# Reading mutations in a minibinder against peptidase M23

The binder covers a surface of peptidase M23 from Bacillaceae made of an exposed β-strand, the loop that follows it and a neighbouring helical patch. The starting design, a 93-residue minibinder, pairs one of its strands with the target's and lays two helices alongside.

Target sequence, possibly one domain of the protein: MQYNQEADRTANRQVKNALELAVHDAALALDEAQLAQGNIVFDQVQARDNFNQSLVNNLELKSFSNKFFEPEVDSYYQDEFEVERIEFLDDSNATFPMDYNNNQYNIVERVNGPSIVAVLSTKSPRYFRGEGINIRKAVVYEYFK

Starting binder: QRRRERDNDNGQEGVTYFRPSYRDILYHLERLVRRPGSLSPQERQSLLELARFLLRQNREEQAANPDRSPEERQESREFEQALLRIIAILEAQ

Computed backbone of the complex, before any changes:
């Protein structure tokens, strides 16, 4: 019981931190031609590549598809990771400020500028009886705040 | 209530609000303004308007948040100085 609680806390912290880093890496990918026009627009292809590479590096994963990742053989994690959502809100598809609502993930945010919303999930590891808990983390990264 | 709290360490789900760094956009702006002959007159004007907007936003945020750490204050001053340099370059063209 005590070991499972520490595993849950560790996994929650690590998954949150890795998701924050991945979203930050995605946000660095701006379309410079749009920026020259005064618009902040994400380069979504590059942003998704940056995001995925960050997760691979920080959680010791290998990509299985565009949204599913498997732990490496000696990873702390025992179950696949799923990128359940990654959304780009920017000058190409939104007017700011705006209300972002996603009831599936209980995200209700007033965003004042271009943003990335991402949701990542897995199960915490187990070394004794019982199943791991579901870990789901959501991050909102917003320019100009 | 607030989706802007740092984290919720309850062991289940949580939403973390992550604040951006102004430095990320400076990297792109400096690359655009320093490339020789790369900006049209319309692009130059659009970048001037953006840089002036960011300068105003940065000044308003400093005024609204006087309890910021010395490190945060220094970052805001460096951002302001970089924007002023960018504006000067664009105005000279």
């Amino acid at each position: 019981m005590q070991y499972n609680q520490e595993a849950d806390r560790t996994a929650n912290r690590q998954v949150k931190n890795a998701l924050e880093l991945a979203v930050h890496d995605a946000a660095l990918a701006l379309d410079e031609a749009q920026l020259a026009q005064g618009n902040i627009v994400f380069d979504q292809v590059q942003a998704r590549d940056n995001f995925n590479q960050s997760l691979v590096n920080n959680l010791e994963l290998k990509s299985f598809s565009n949204k599913f990742f498997e732990p490496e053989v000696d990873s702390y994690y025992q179950d696949e990771f799923e990128v359940e959502r990654i959304e780009f809100l920017d000058d190409s598809n939104a007017t700011f400020p705006m209300d972002y609502n996603n009831n599936q993930y209980n995200i209700v945010e007033r965003v004042n500028g271009p943003s990335i919303v991402a949701v990542l999930s897995t199960k915490s590891p187990r070394y004794f009886r019982g199943e791991g808990i579901n870990i789901r983390k959501a991050v909102v990264y917003e320019y100009f705040k | 209530q607030r989706r802007r709290e740092r984290d919720n360490d309850n062991g289940q789900e949580g939403v973390t609000y992550f604040r951006p760094s102004y430095r990320d956009i400076l990297y792109h702006l400096e690359r655009l303004v320093r490339r020789p002959g790369s900006l049209s007159p319309q692009e130059r004007q659009s970048l001037l308007e953006l840089a002036r907007f960011l300068l105003r936003q940065n000044r308003e945020e400093q005024a609204a948040n006087p309890d910021r750490s010395p490190e945060e204050r220094q970052e805001s001053r460096e951002f302001e100085q970089a924007l002023l340099r960018i504006i000067a370059i664009l105005e000279a063209q």

Structures and binding changes are computed, not measured, and reflect how a prediction rates each variant's interface. Every mutation is made in the binder, on the best design so far, called the template.

## G14W

Gly14, in the pairing strand, makes a backbone hydrogen bond to target Ala138. What does tryptophan do here?

Result: Computed binding is about unchanged. Trp14 keeps the bond and rests against target Lys137, so the bulk seems tolerated without helping. The template stays.

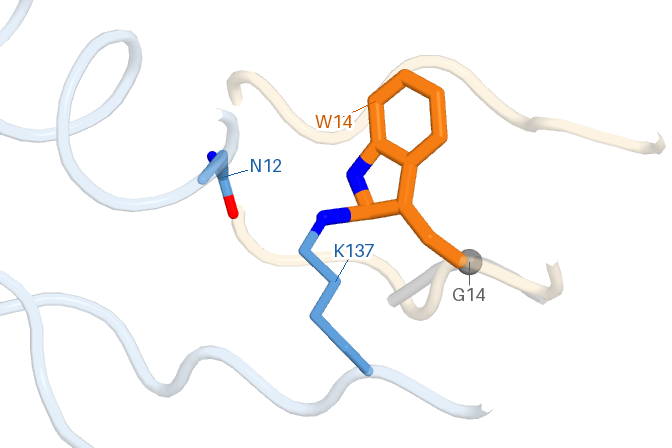
G14W beside target Asn12 and Lys137, with the old side chain gray, the new one orange and target residues blue. Only one of the repeated predictions is pictured each time, with dashes for its possible hydrogen bonds; the text goes by what most predictions agree on, which may be fewer bonds.

## Q12N

Gln12 only grazes target Asn12, Asn134, Arg136 and Lys137. How does a shorter amide fare?

Result: Predicted affinity holds steady, and the template stays. The new asparagine hydrogen-bonds to the backbone of target Asn134 and touches Ile135, to no evident advantage.

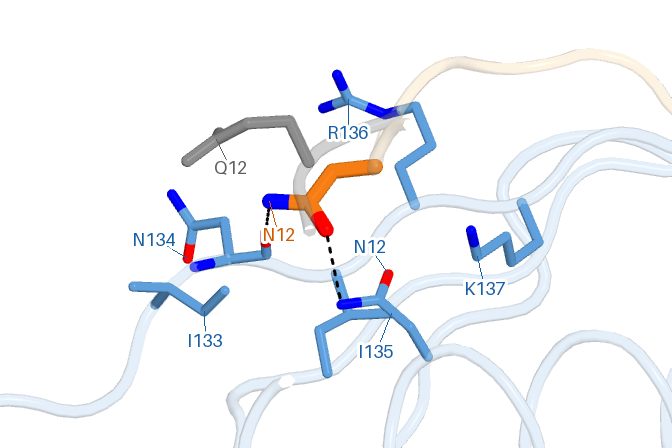
Q12N with target Asn12 and Ile133 through Lys137.

## Q12M

What if the same loosely engaged Gln12 becomes nonpolar methionine?

Result: There is no clear predicted gain or loss. Met12 lies against target Arg136, but side-chain contacts here seem to add little. Glutamine remains.

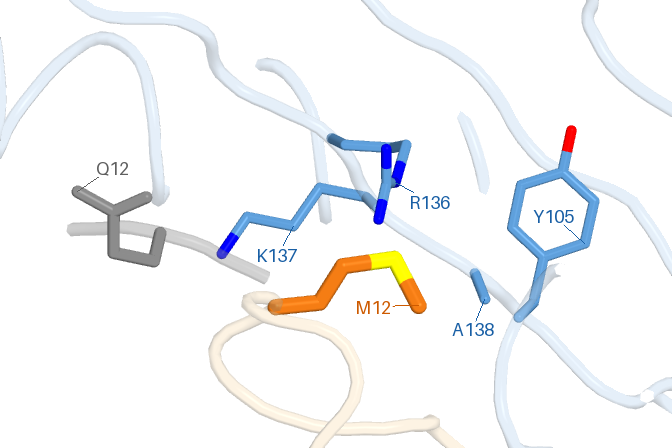
Q12M near target Tyr105, Arg136, Lys137 and Ala138, with the old binder laid onto the new pose.

## T16I

Thr16 touches target Glu20 and makes backbone bonds to Ala138 and Val140. How does isoleucine, also β-branched, compare?

Result: Computed binding barely moves, so Thr16 stays. Ile16 contacts target Lys16, Glu20 and Val139 but loses the Ala138 bond, changes that may offset each other.

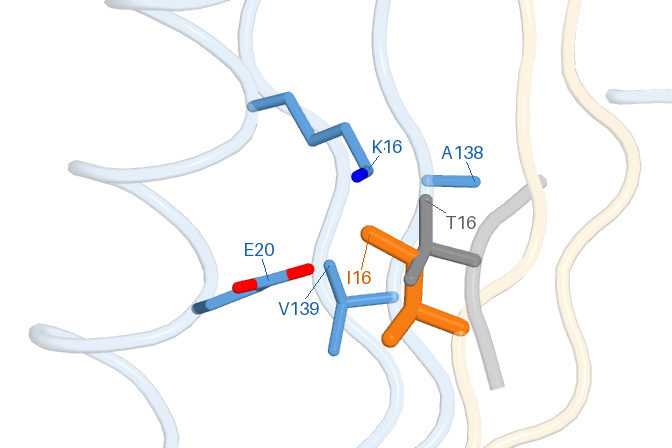
T16I with target Lys16, Glu20, Ala138 and Val139.

## S21P

Ser21, in the loop between the pairing strand and the first helix, has no lasting target contact. Does proline matter here?

Result: S21P is predicted to stabilize the complex and joins the template. Pro21 makes no steady contact either, but binder Arg4 gains a salt bridge to target Glu109, and binder Gly11 a backbone bond to target Lys137. Proline restricts the backbone and may hold the strand and helix in a useful arrangement.

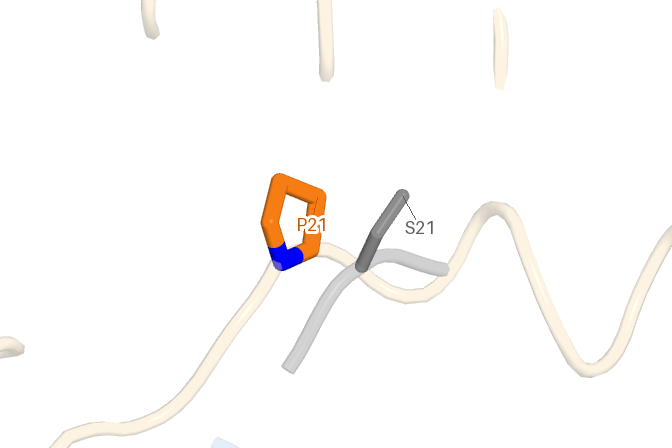
S21P, with no target residue close enough to draw.

## L39F and S46D

Loop residue Leu39 brushes target Ala36, while Ser46, in the second helix, sits against target Gln37. What follows from phenylalanine and aspartate together?

Result: The pair brings a large predicted loss and is dropped. The complex has no reliable pose. Added bulk or charge near the target's helix could be responsible, but the two mutations cannot be separated.

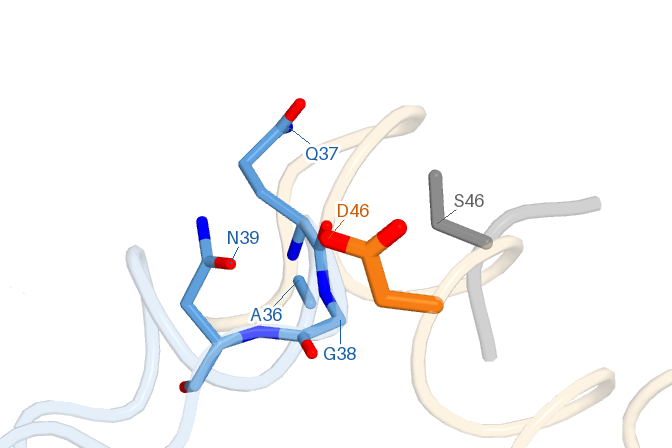
S46D near target Ala36, Gln37, Gly38 and Asn39, with the variant laid onto the earlier design's pose.

## L47E

Leu47, in the second helix, rests on target Ala36. What happens with glutamate?

Result: Computed binding goes down sharply, and Leu47 stays. No dependable pose emerges. Alanine's methyl group cannot compensate a charge, so glutamate probably disrupts a hydrophobic contact or the binder's own helix packing.

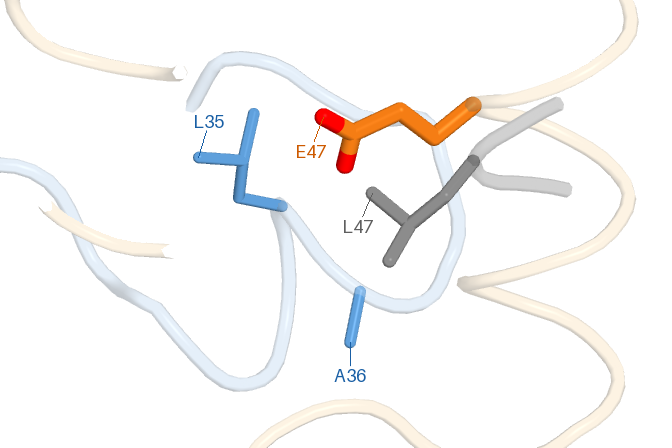
L47E near target Leu35 and Ala36, with the variant laid onto the earlier design's pose.

## F53H

Phe53, further along that helix, makes no consistent target contact. How does a smaller, more polar ring fare?

Result: Predicted affinity is higher, and His53 enters the template. It only skims target Lys145, while binder Gln57 now meets target Phe144. Histidine may let the helix settle against this loop, though its own contact explains little.

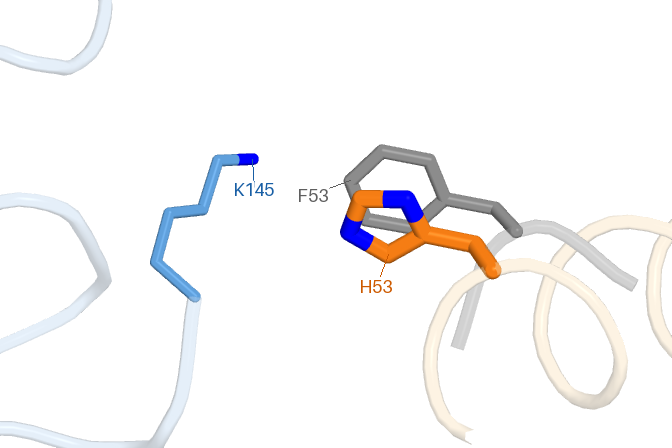
F53H with target Lys145.

## Y17I

Tyr17, in the pairing strand, lies across target Glu109, Val140 and Glu142 and hydrogen-bonds to Glu142. What does isoleucine change?

Result: The mutation is predicted to destabilize the complex and is set aside. Ile17 still touches target Glu109 and Val140 but not Glu142, suggesting that tyrosine's reach and hydroxyl matter.

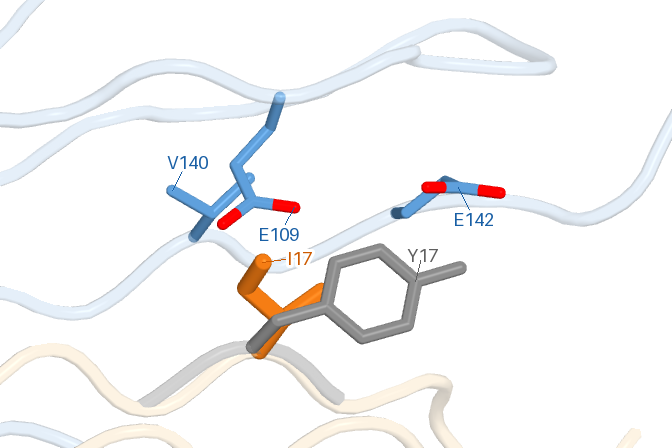
Y17I with target Glu109, Val140 and Glu142.

## L32H

Leu32, in the first helix, nestles against target Leu35 and Ala36. How does histidine do there?

Result: Predicted affinity is much lower, so leucine stays. His32 keeps those neighbours and adds hydrogen bonds to target Glu32, while binder Gly11 and Gln12 lose their hold on the target strand. A polar ring probably suits this nonpolar patch poorly, even with hydrogen-bond partners.

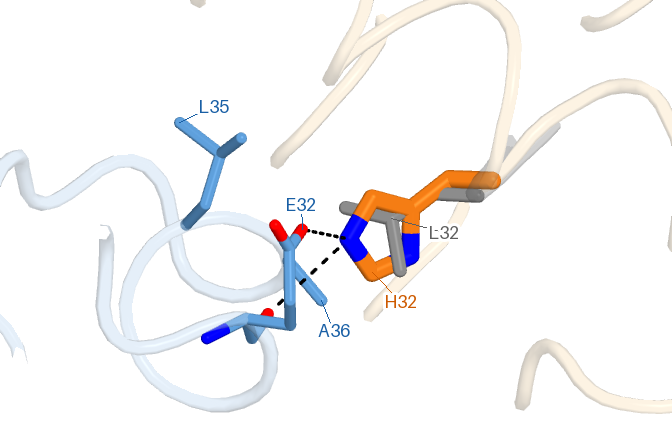
L32H with target Glu32, Leu35 and Ala36.

## R19K

Arg19 ends the pairing strand and leans on target Glu142. What is the effect of lysine, with the same charge?

Result: Computed binding goes down, and Arg19 stays. Lys19 still touches target Glu142, so the local contacts do not explain the change. Further away, binder Gly11 and Gln12 lose backbone bonds to the target.

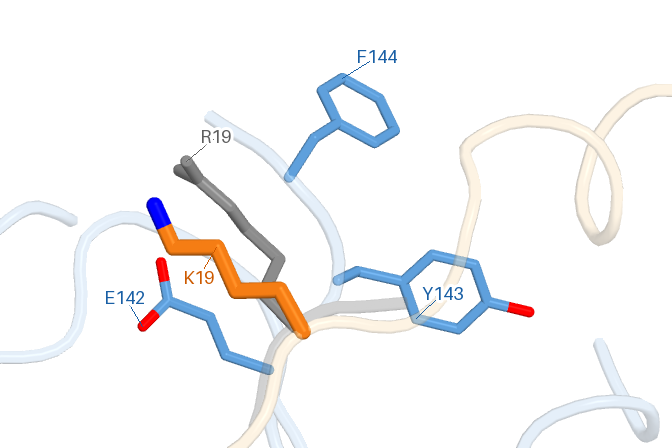
R19K with target Glu142, Tyr143 and Phe144.

## E5D and R6A

In the first strand, Glu5 forms a salt bridge with target Lys16 and sits near the like-charged Glu20; Arg6 bridges to target Glu109. What happens when both are shortened?

Result: This variant shows a predicted loss and is not kept. Neither new residue holds a contact, and binder Arg3 and Arg4 also lose their salt bridges. The charge network probably helps, though each mutation's share is unknown.

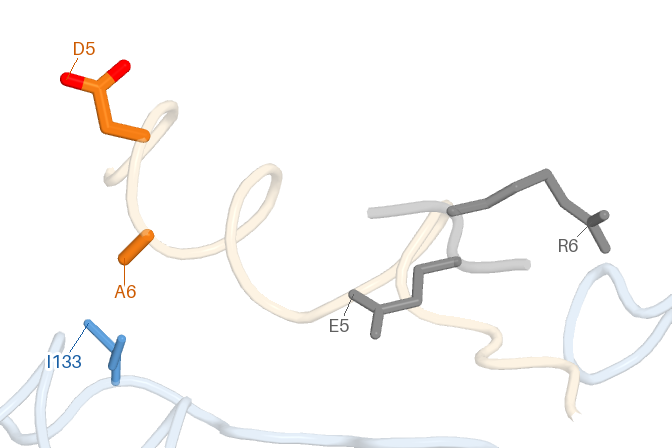
E5D and R6A with target Ile133, the old binder laid onto the new pose.

## D24I

Asp24, in the first helix, hydrogen-bonds to target His24 and Tyr141 and contacts His24, Leu28 and Tyr143. How does a nonpolar isoleucine compare?

Result: A predicted gain makes this variant the template. Ile24 gives up the hydrogen bonds but keeps the packing, and binder Phe79 now reaches target Phe144. Among rings and a leucine, hydrocarbon likely fits better than a carboxylate that must shed water.

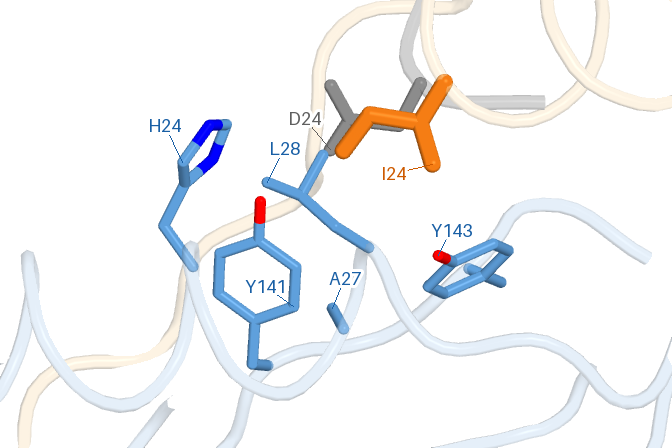
D24I with target His24, Ala27, Leu28, Tyr141 and Tyr143.

## Q12G and P20A

In this template, Gln12 touches target Ile133 and makes a backbone bond to Arg136. Loop residue Pro20 rests on target Tyr141, Glu142 and Tyr143. What do glycine and alanine do together?

Result: Computed binding goes up, and both mutations are carried forward. Gly12 keeps its backbone bond. Ala20 stays against both tyrosines and gains a backbone bond to target Glu142. Unlike proline, alanine has an amide hydrogen to donate, which may extend the strand pairing, but neither mutation is tested alone.

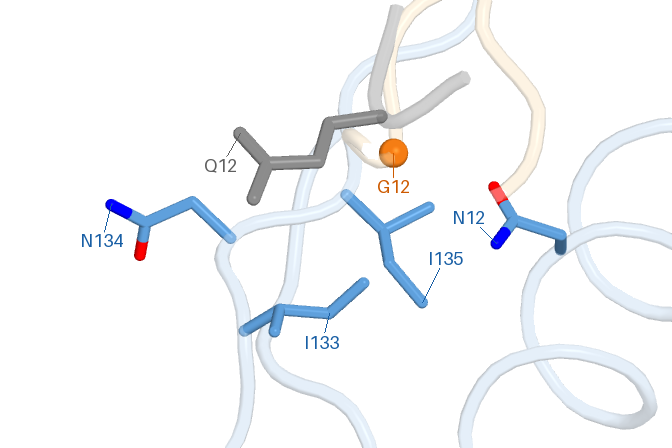
Q12G with target Asn12, Ile133, Asn134 and Ile135.

## E13N

Glu13 forms a salt bridge with target Arg136. How does neutral asparagine fare?

Result: The predicted loss is large, and Glu13 stays. Asn13 hardly reaches target Arg136, and binder Gly14 loses its backbone bond to that residue. The charge pair probably anchors this end of the strand.

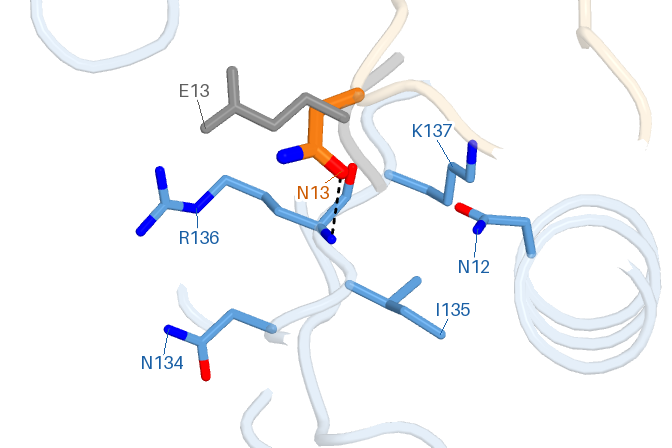
E13N with target Asn12, Asn134, Ile135, Arg136 and Lys137.

## E43Q

Glu43, in the second helix, contacts target Ala36. Does swapping its acid for an amide matter?

Result: Predicted affinity is lower, so the template stays. Gln43 touches the same alanine, and the contacts offer no clear explanation.

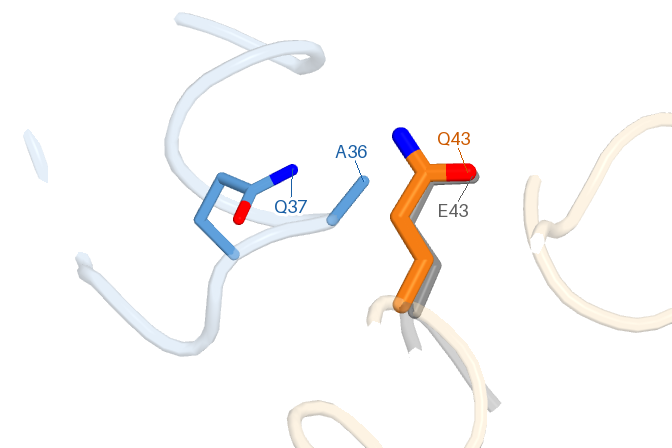
E43Q with target Ala36 and Gln37.

## I24R

Ile24 sits against target His24, Leu28 and Tyr143. What does a long, positively charged arginine do here?

Result: I24R is predicted to destabilize the complex strongly and is discarded. Arg24 keeps those neighbours and hydrogen-bonds to target His24, but binder Ala20 and Ile25 lose target Tyr143, and binder Leu54 loses target Phe144. With both aspartate and arginine trailing isoleucine, the site appears to prefer nonpolar packing.

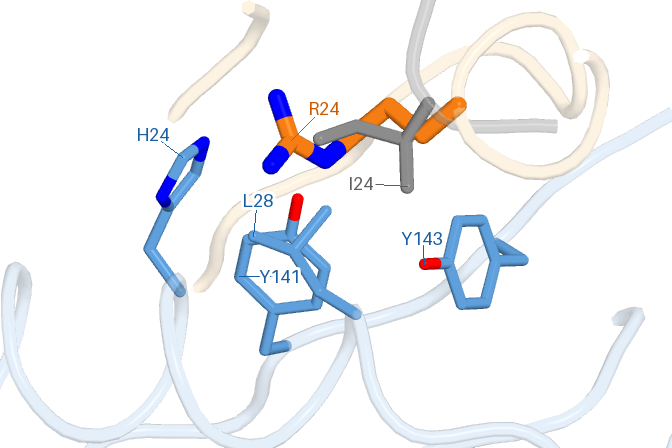
I24R with target His24, Leu28, Tyr141 and Tyr143.

## N10D

Asn10, in the loop between the binder's strands, makes only glancing contact with target Ile133. What does a negative charge change?

Result: Computed binding stays about level, and the template is unchanged. Asp10 has no steady target partner, consistent with a peripheral position.

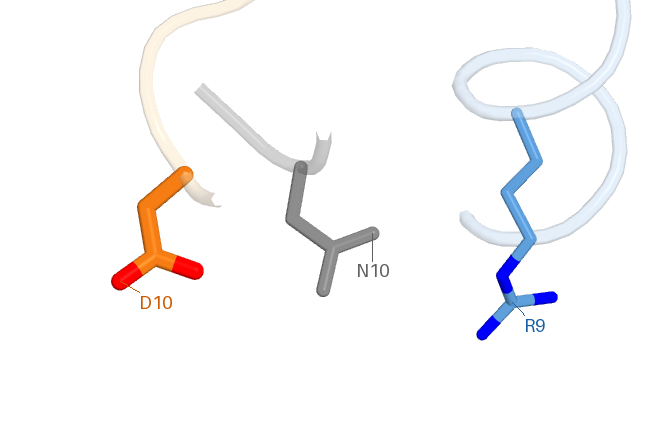
N10D with target Arg9.

## Y17V

Tyr17 still spans target Glu109, Val140 and Glu142, hydrogen-bonding to Glu142. How does valine, a common strand residue, compare?

Result: Computed binding goes down steeply, and Tyr17 stays. Like isoleucine, valine touches target Glu109 and Val140 but misses Glu142. Binder Gly12 also loses its backbone bond to target Arg136. A preference for strands seems no substitute for tyrosine's reach.

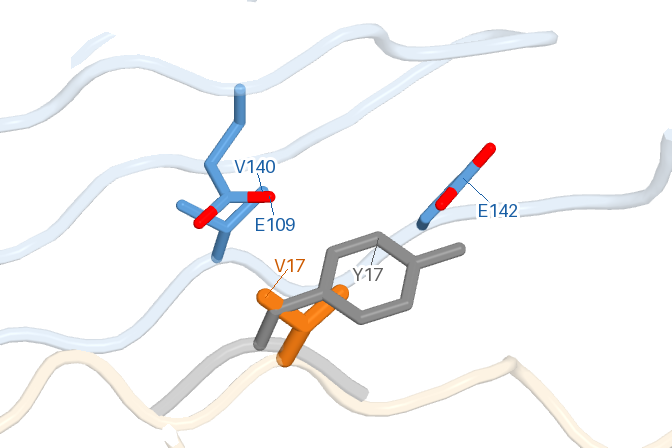
Y17V with target Glu109, Val140 and Glu142.

## The resulting design

The best design carries Q12G, P20A, S21P, D24I and F53H. Its predicted binding is far stronger than the starting design's, and its interface is modelled with confidence.

Final binder: QRRRERDNDNGGEGVTYFRAPYRIILYHLERLVRRPGSLSPQERQSLLELARHLLRQNREEQAANPDRSPEERQESREFEQALLRIIAILEAQ

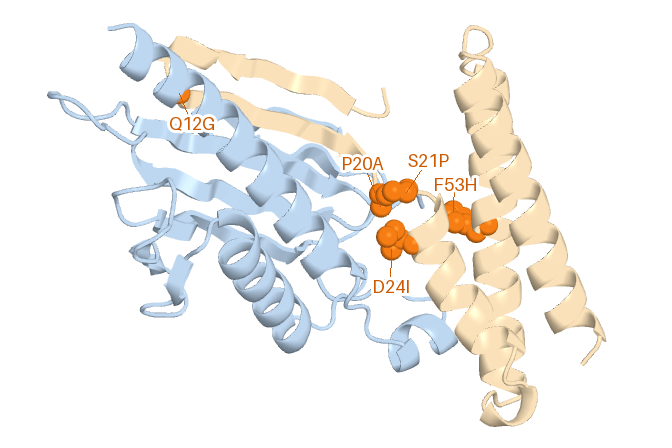
The whole final complex, target pale blue and binder pale orange, with side chains that differ from the start as orange spheres.

## What this target wants

The predictions favor a binder strand paired with target Arg136 through Glu142, running from binder Gly12 to Ala20. Along it, they favor an acid at position 13 facing target Arg136, and tyrosine at 17 reaching target Glu142 rather than a short aliphatic residue. Binder Phe18, never varied, contacts target Val139 and Tyr141. Positions 10, 12, 14 and 16 tolerate the substitutions tried.

On the helices, the predictions favor nonpolar side chains: binder Ile24 against target His24, Leu28 and Tyr143, binder Leu32 against target Leu35 and Ala36, and binder Leu47 against target Ala36. The charged or polar alternatives tried at these positions fare worse, even when they form hydrogen bonds.

Binder Pro21 and His53 are also favored, probably through indirect effects. Changes to avoid include shortening binder Glu5 and Arg6 together, combining L39F with S46D, and the conservative-looking R19K and E43Q, all of which lower predicted affinity.